Client: An arginine sits on a helix in this site, among small and hydrophobic neighbours. What should a nanobody put against such a surface? The target is a STAS domain-containing protein from Micromonosporaceae, possibly just one domain of it.

Target sequence: MTDQWVSFSKRGVAETVHLRGEIDLANAHDIGRAVVARTTLAEAVLIDLTAVSFLDSAGVRLLDLIVGDLDERGKPIRLVVGERGAARMTLQLCAFRNDLFAIDLDHAADELGG

Starting nanobody: EVQLVESGGGVVQPGGSLRLSCAASGFTISDDLMYWYRQAAGIERELIASIDFNGITKYVDSVKGRFTISRDNSENTMYLQMNSLRAEDTGLYYCASDDFRYFGDGNGLYKYWGQGTLVTVSS

Consultant: We can compare each round's mutations with the baseline, the best design so far. Every structure, gain, loss and tie here is a computational estimate, not a measurement. Numbering is sequential along each chain and follows no antibody scheme, and mutations are always in the binder.

Client: What do Leu33→Ile in CDR1 and Lys58→Asp in CDR2 do?

Consultant: The calculation finds little difference, so the baseline stays. Ile33 covers target Val36 and Ala37 as leucine does. Asp58 still rests on target Leu41 but lacks lysine's hydrogen bonds to the backbone of Ala37 and Arg38. The mutations could each be neutral or could offset one another.

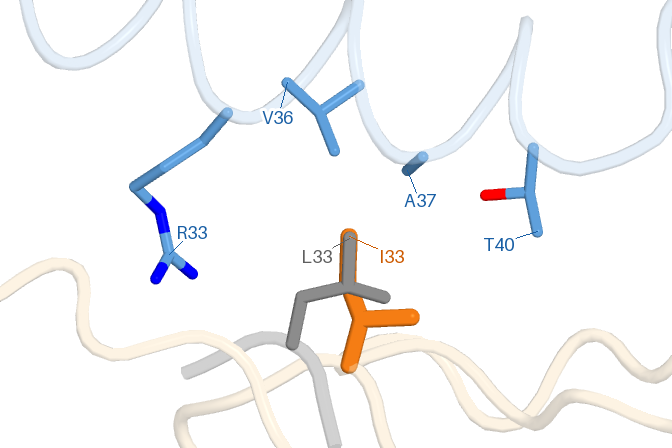
Leu33→Ile, with the old side chain gray, the new one orange, and target residues, including Val36 and Ala37, blue. Here and below, any dashes link polar atoms that lie close in one sampled model; the text goes by what most predictions agree on, which may be fewer bonds.

Client: And Leu33→Ile with Phe53→Gly in CDR2?

Consultant: That pair underperforms in silico. Phe53 lies against target Arg33 in the baseline, and the variant has no reliable pose. Glycine removes the ring and loosens the backbone, a plausible cause, though its effect isn't isolated.

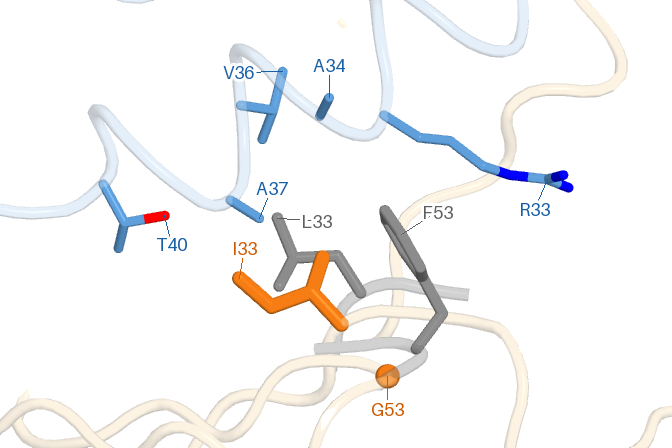
Leu33→Ile and Phe53→Gly beside target Arg33, Val36 and Ala37.

Client: What about Asp31→Ser and Asp32→Ala in CDR1?

Consultant: A large predicted loss. Binder Asp31 hydrogen-bonds through its backbone to target Arg33, which binder Asp32 only grazes. Removing both negative charges near an arginine may cost electrostatic attraction, but the variant's placement is too uncertain to tell.

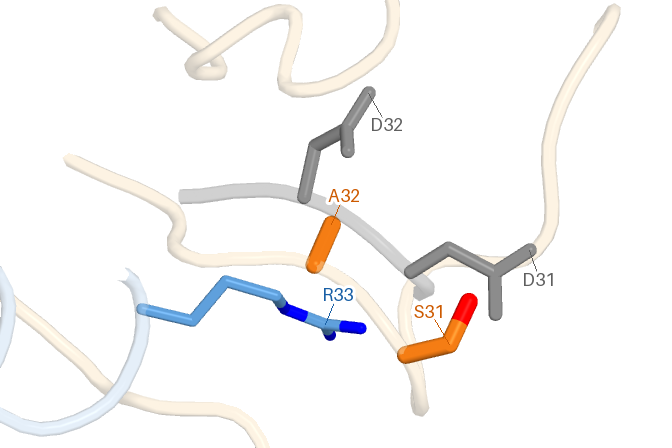
Asp31→Ser and Asp32→Ala near target Arg33.

Client: In CDR3, how do Phe103→Lys and Gly104→Asp fare?

Consultant: They are strongly disfavored by the calculation. Phe103 sits on target Ala28, His29, Leu62 and Leu65, while Gly104 brushes Arg61. No dependable pose emerges, perhaps because charged groups are costly to bury against this largely hydrophobic patch.

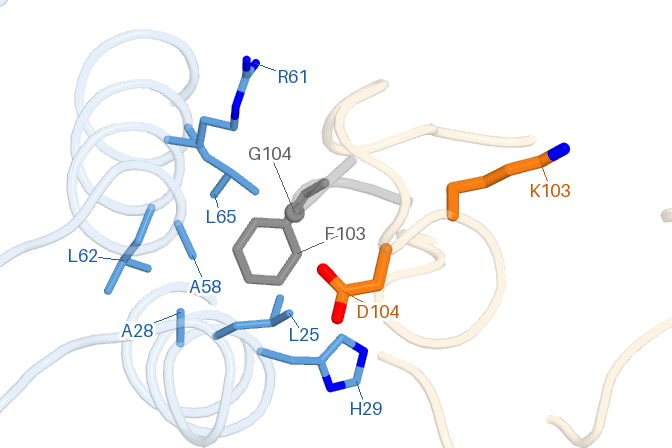
Phe103→Lys and Gly104→Asp, laid onto the baseline pose, with target His29, Arg61, Leu62 and Leu65.

Client: Suppose we combine Tyr59→Asn in CDR2 with Phe100→Tyr in CDR3.

Consultant: The modelled interface deteriorates sharply. Phe100 nestles against target His29, Gly32, Arg33 and Val36, whereas Tyr59 hardly reaches Leu41. An added hydroxyl might fit poorly against the helix, or Tyr59 might support the binder's own structure. Without a trustworthy pose, both remain guesses.

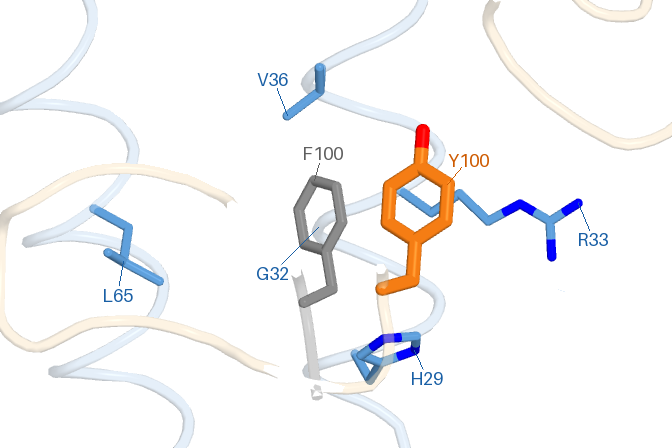
Phe100→Tyr against target His29, Gly32, Arg33 and Val36.

Client: What happens with just Tyr35→Phe in CDR1?

Consultant: It underperforms badly in silico. Tyr35 makes only glancing contact with target Val36 and Thr40, yet without its hydroxyl the binder cannot be placed with confidence. The contacts don't explain so large an effect.

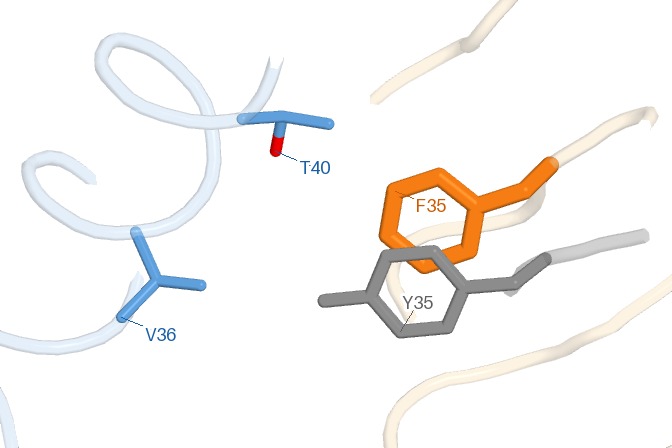
Tyr35→Phe near target Val36 and Thr40.

Client: And Lys58→Trp together with Phe103→Tyr?

Consultant: The predicted loss is large, and the pose is unresolved. Tryptophan probably cannot reproduce lysine's bonds to the target backbone at Ala37 and Arg38, and tyrosine may bring a hydroxyl close to target Leu62 and Leu65. Either could be responsible.

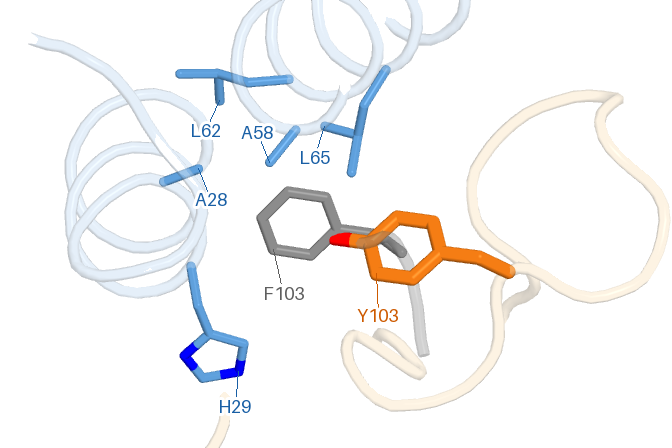
Phe103→Tyr, superimposed on the baseline pose, with target Ala28, His29, Leu62 and Leu65.

Client: How does Phe103→Trp do alone?

Consultant: The modelled interface improves, and this becomes the baseline. Trp103 keeps the packing on target Ala28, His29, Leu62 and Leu65 and adds a hydrogen bond to His29. A broad ring system with an NH donor seems to suit a hydrophobic patch with a polar edge. The gain comes even though binder Lys58 loses its bond to the backbone of target Ala37.

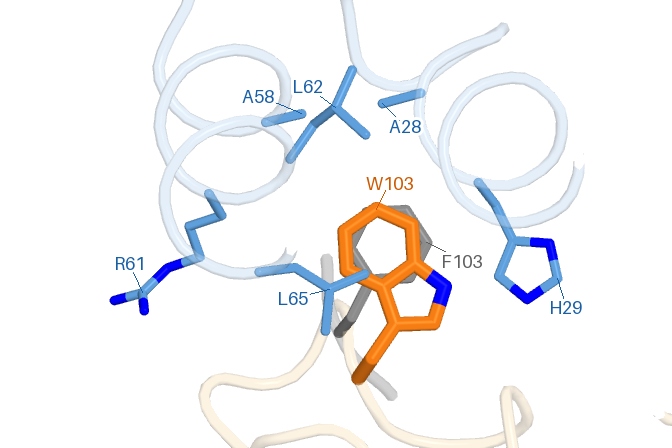
Phe103→Trp among target Ala28, His29, Leu62 and Leu65.

Client: With Trp103 in place, what does Phe53→Ile do?

Consultant: The calculation heavily disfavors it. In this baseline Phe53 spans target Arg33 and Ala37, and with isoleucine no convincing pose remains. Hydrophobicity alone appears insufficient: a flat ring probably lies along arginine better than a branched chain can.

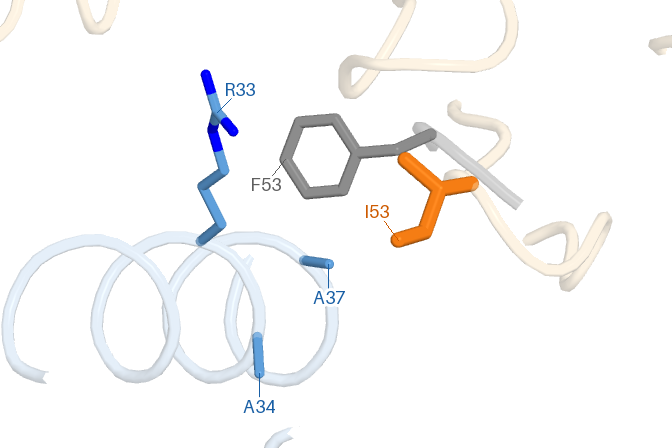
Phe53→Ile beside target Arg33, Ala34 and Ala37.

Client: And its CDR2 neighbour, Asp52→Phe?

Consultant: That brings a steep predicted loss. Asp52 fits against target Ala37, where a bulky ring may lack room. Aspartate could also help shape the loop, but the variant's pose is too doubtful to decide.

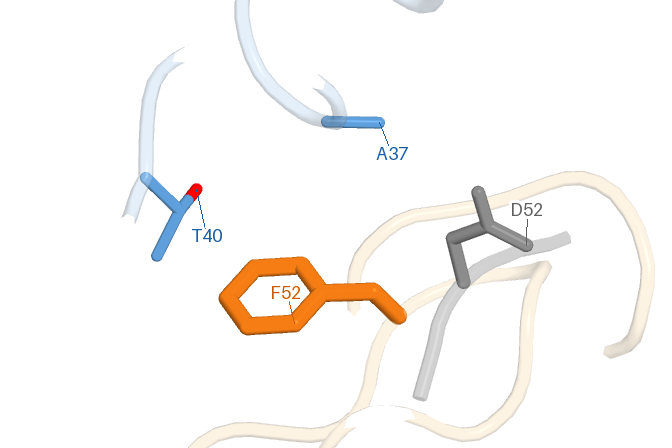
Asp52→Phe near target Ala37 and Thr40.

Client: What about Ser50→Arg in CDR2 with Gly106→Leu in CDR3?

Consultant: The pair greatly underperforms in silico and finds no settled pose. Ser50 just skims target Thr40, as Gly106 does Arg61, so there is little contact to lose. Crowding or an altered loop shape is possible, from either mutation.

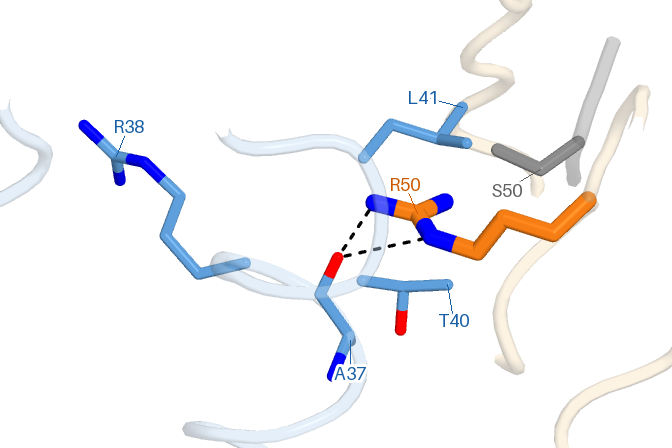
Ser50→Arg facing target Ala37, Arg38, Thr40 and Leu41.

Client: How about Trp103→Ser and Gly104→Tyr?

Consultant: Here the modelled interface deteriorates severely, leaving the placement uncertain. Serine is too small to cover target Ala28, His29, Leu62 and Leu65 as tryptophan does. A ring at the next binder position apparently cannot compensate, and may cause trouble of its own.

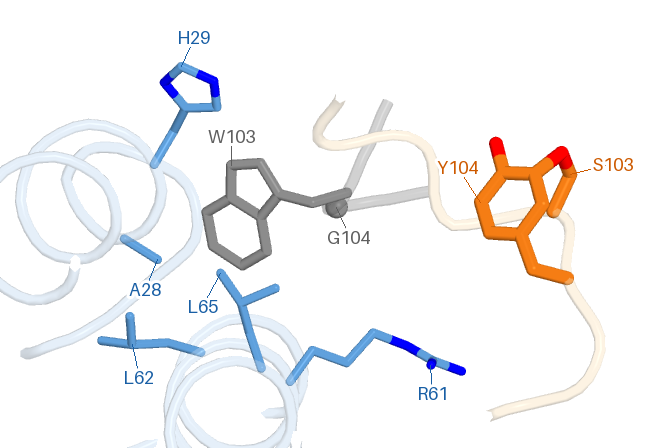
Trp103→Ser and Gly104→Tyr, overlaid on the baseline pose, with target His29, Arg61, Leu62 and Leu65.

Client: What comes of Leu33→Ile with Gly104→Leu?

Consultant: A predicted gain, and both mutations join the baseline. Where glycine scarcely meets target Arg61, Leu104 packs against Ala28, His29, Arg61 and Leu62, and its backbone hydrogen-bonds to Arg61. Ile33 stays on target Val36 and Ala37. Elsewhere, binder Trp103 reaches target Gly32 and binder Leu109 reaches Val36. Leucine filling unused space is an attractive explanation, but this round doesn't separate the two mutations.

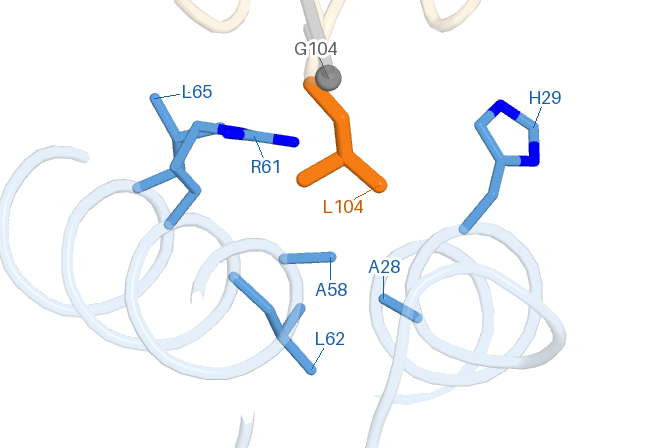
Gly104→Leu among target Ala28, His29, Arg61 and Leu62.

Client: From there, what do Phe53→Glu and Leu104→Ile do?

Consultant: They are strongly disfavored by the calculation. Despite its opposite charge, Glu53 hardly engages target Arg33, and the packing on Ala37 disappears. Ile104 keeps the backbone bond to target Arg61 and the contact with Ala28 and His29, but trades packing on Arg61 and Leu62 for Leu25. Losing the ring fits the earlier losses at position 53, although the shift at 104 may contribute.

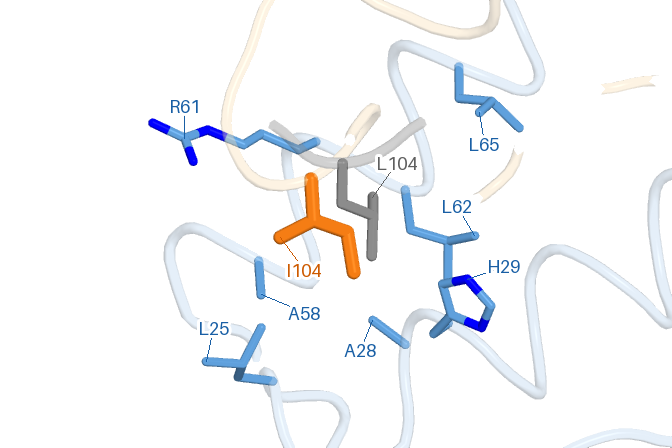
Leu104→Ile with target Leu25, Ala28, His29 and Arg61.

Client: And Tyr35→Phe paired with Tyr59→Val?

Consultant: The modelled interface deteriorates. Either ring at binder position 35 rests on target Thr40, position 59 stays marginal to Leu41, and binder Lys58 even regains its bond to the Ala37 backbone. These contacts don't account for the loss, though both rounds that remove the Tyr35 hydroxyl fare poorly.

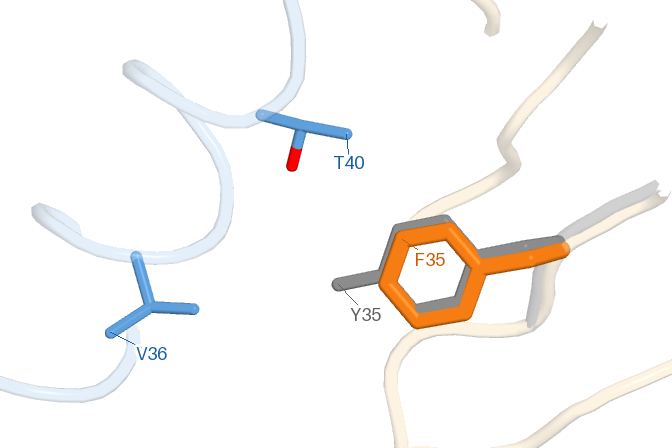
Tyr35→Phe alongside target Val36 and Thr40.

Client: What does Lys58→Asp do by itself?

Consultant: It underperforms in silico. Lys58 here lies against target Arg38 and Leu41, close to the arginine's like charge. Aspartate removes that repulsion but keeps only the Leu41 contact, so reach may matter more than charge. The same mutation with Leu33→Ile gives a tie in the first round, suggesting that its cost depends on context.

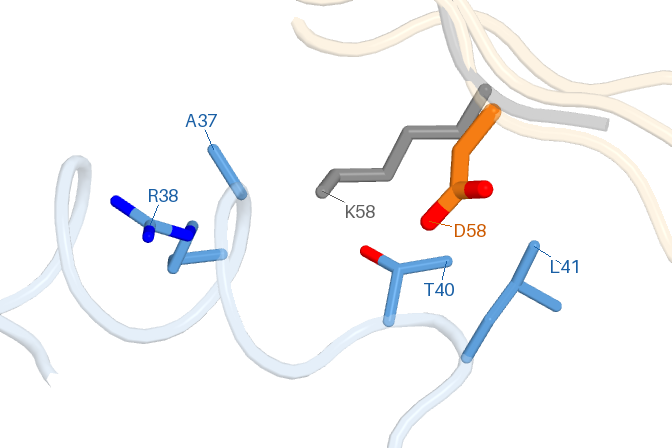
Lys58→Asp near target Ala37, Arg38 and Leu41.

Client: How do Tyr59→Asp and, in CDR3, Leu109→Phe fare?

Consultant: The result is a predicted loss. Binder position 109 switches from target Val36 to Leu65, while Asp59, like tyrosine, only grazes Leu41. The ring exchanges one hydrophobic contact for another, which doesn't reveal which mutation is costly.

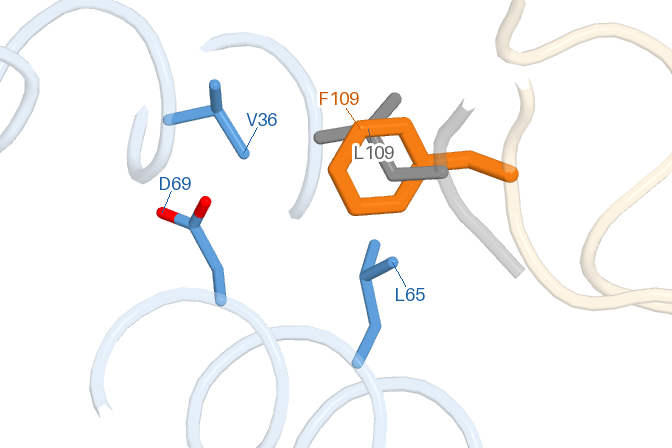
Leu109→Phe with target Val36, Leu65 and Asp69.

Client: What about Ile33→Thr with Tyr102→Arg in CDR3?

Consultant: The calculation disfavors them. Thr33 loses target Val36 and barely reaches Ala37, and neither residue at 102 holds a steady target contact. Nearby packing rearranges, and binder Phe100 loses a backbone hydrogen bond to target His29. A smaller, more polar residue at 33 probably covers the helix less well, though an indirect effect of Arg102 remains possible.

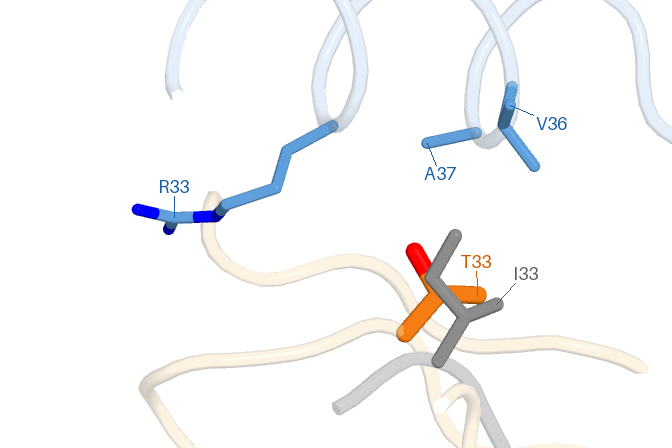
Ile33→Thr facing target Arg33, Val36 and Ala37.

Client: And Phe53→Tyr with Phe100→Trp?

Consultant: This pair outperforms the baseline in silico and is carried forward. Tyr53 retains the packing on target Arg33 and Ala37 and adds hydrogen bonds to the backbone of Arg33 and Ala34. Trp100 gives up the backbone bond to target His29 but extends its packing beyond Arg33 and Val36 to His29, Gly32 and Leu65. Binder Lys58 also shifts away from target Leu41 and the charge of Arg38, gaining bonds to the backbone of Ala37 and Thr40. Both new rings plausibly help, but their shares are unknown.

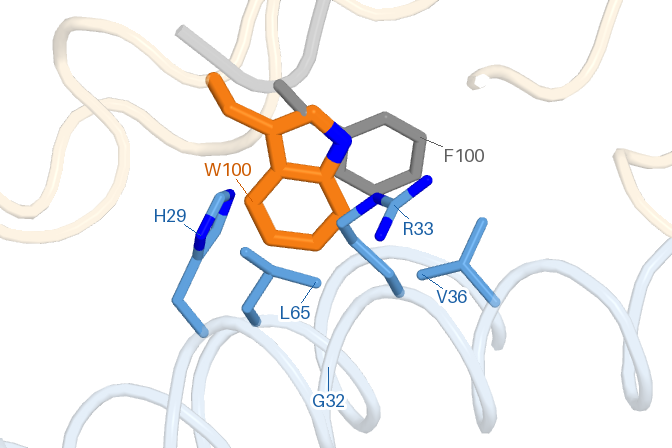
Phe100→Trp against target His29, Gly32, Arg33, Val36 and Leu65.

Client: Which design comes out best overall?

Consultant: The one carrying Leu33→Ile, Phe53→Tyr, Phe100→Trp, Phe103→Trp and Gly104→Leu. It shows a large predicted gain over the start, with a confidently modelled interface.

Final sequence: EVQLVESGGGVVQPGGSLRLSCAASGFTISDDIMYWYRQAAGIERELIASIDYNGITKYVDSVKGRFTISRDNSENTMYLQMNSLRAEDTGLYYCASDDWRYWLDGNGLYKYWGQGTLVTVSS

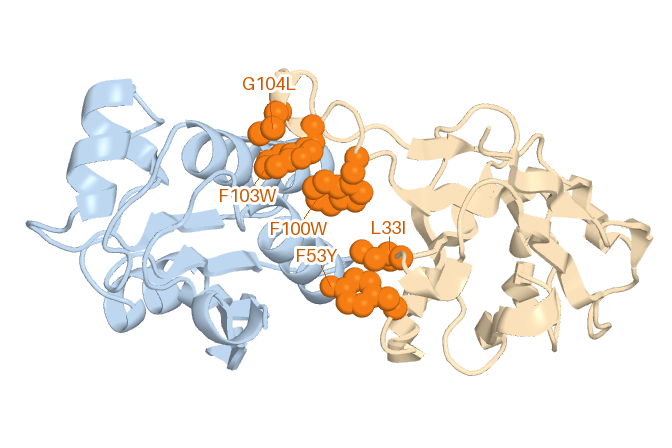
The whole final complex, with the target pale blue, the binder pale orange and the side chains that differ from the start as orange spheres.

Client: So what does this target want from a binder?

Consultant: The predictions favor broad aromatic side chains against its helices. In CDR3, Trp100 covers the target stretch from His29 to Val36, and Trp103 occupies the patch around Ala28, His29, Leu62 and Leu65. Leucines complete that surface, with Leu104 ending up on target Ala58 and Arg61, and Leu109 on Leu65. Target Arg33 is best met by a ring at binder position 53, where tyrosine can also bond to the backbone, with the CDR1 aspartates kept nearby. The calculations also favor an aliphatic residue at binder position 33 over target Val36 and Ala37, compact Asp52, and a long hydrogen-bond donor such as Lys58.

They disfavor removing the ring at 53, putting one at 52, or dropping the Tyr35 hydroxyl. Small or charged residues at 103 look unpromising too, though that evidence comes from paired mutations. Swapping a packed side chain for an acid near a target arginine brings no predicted gain in these rounds.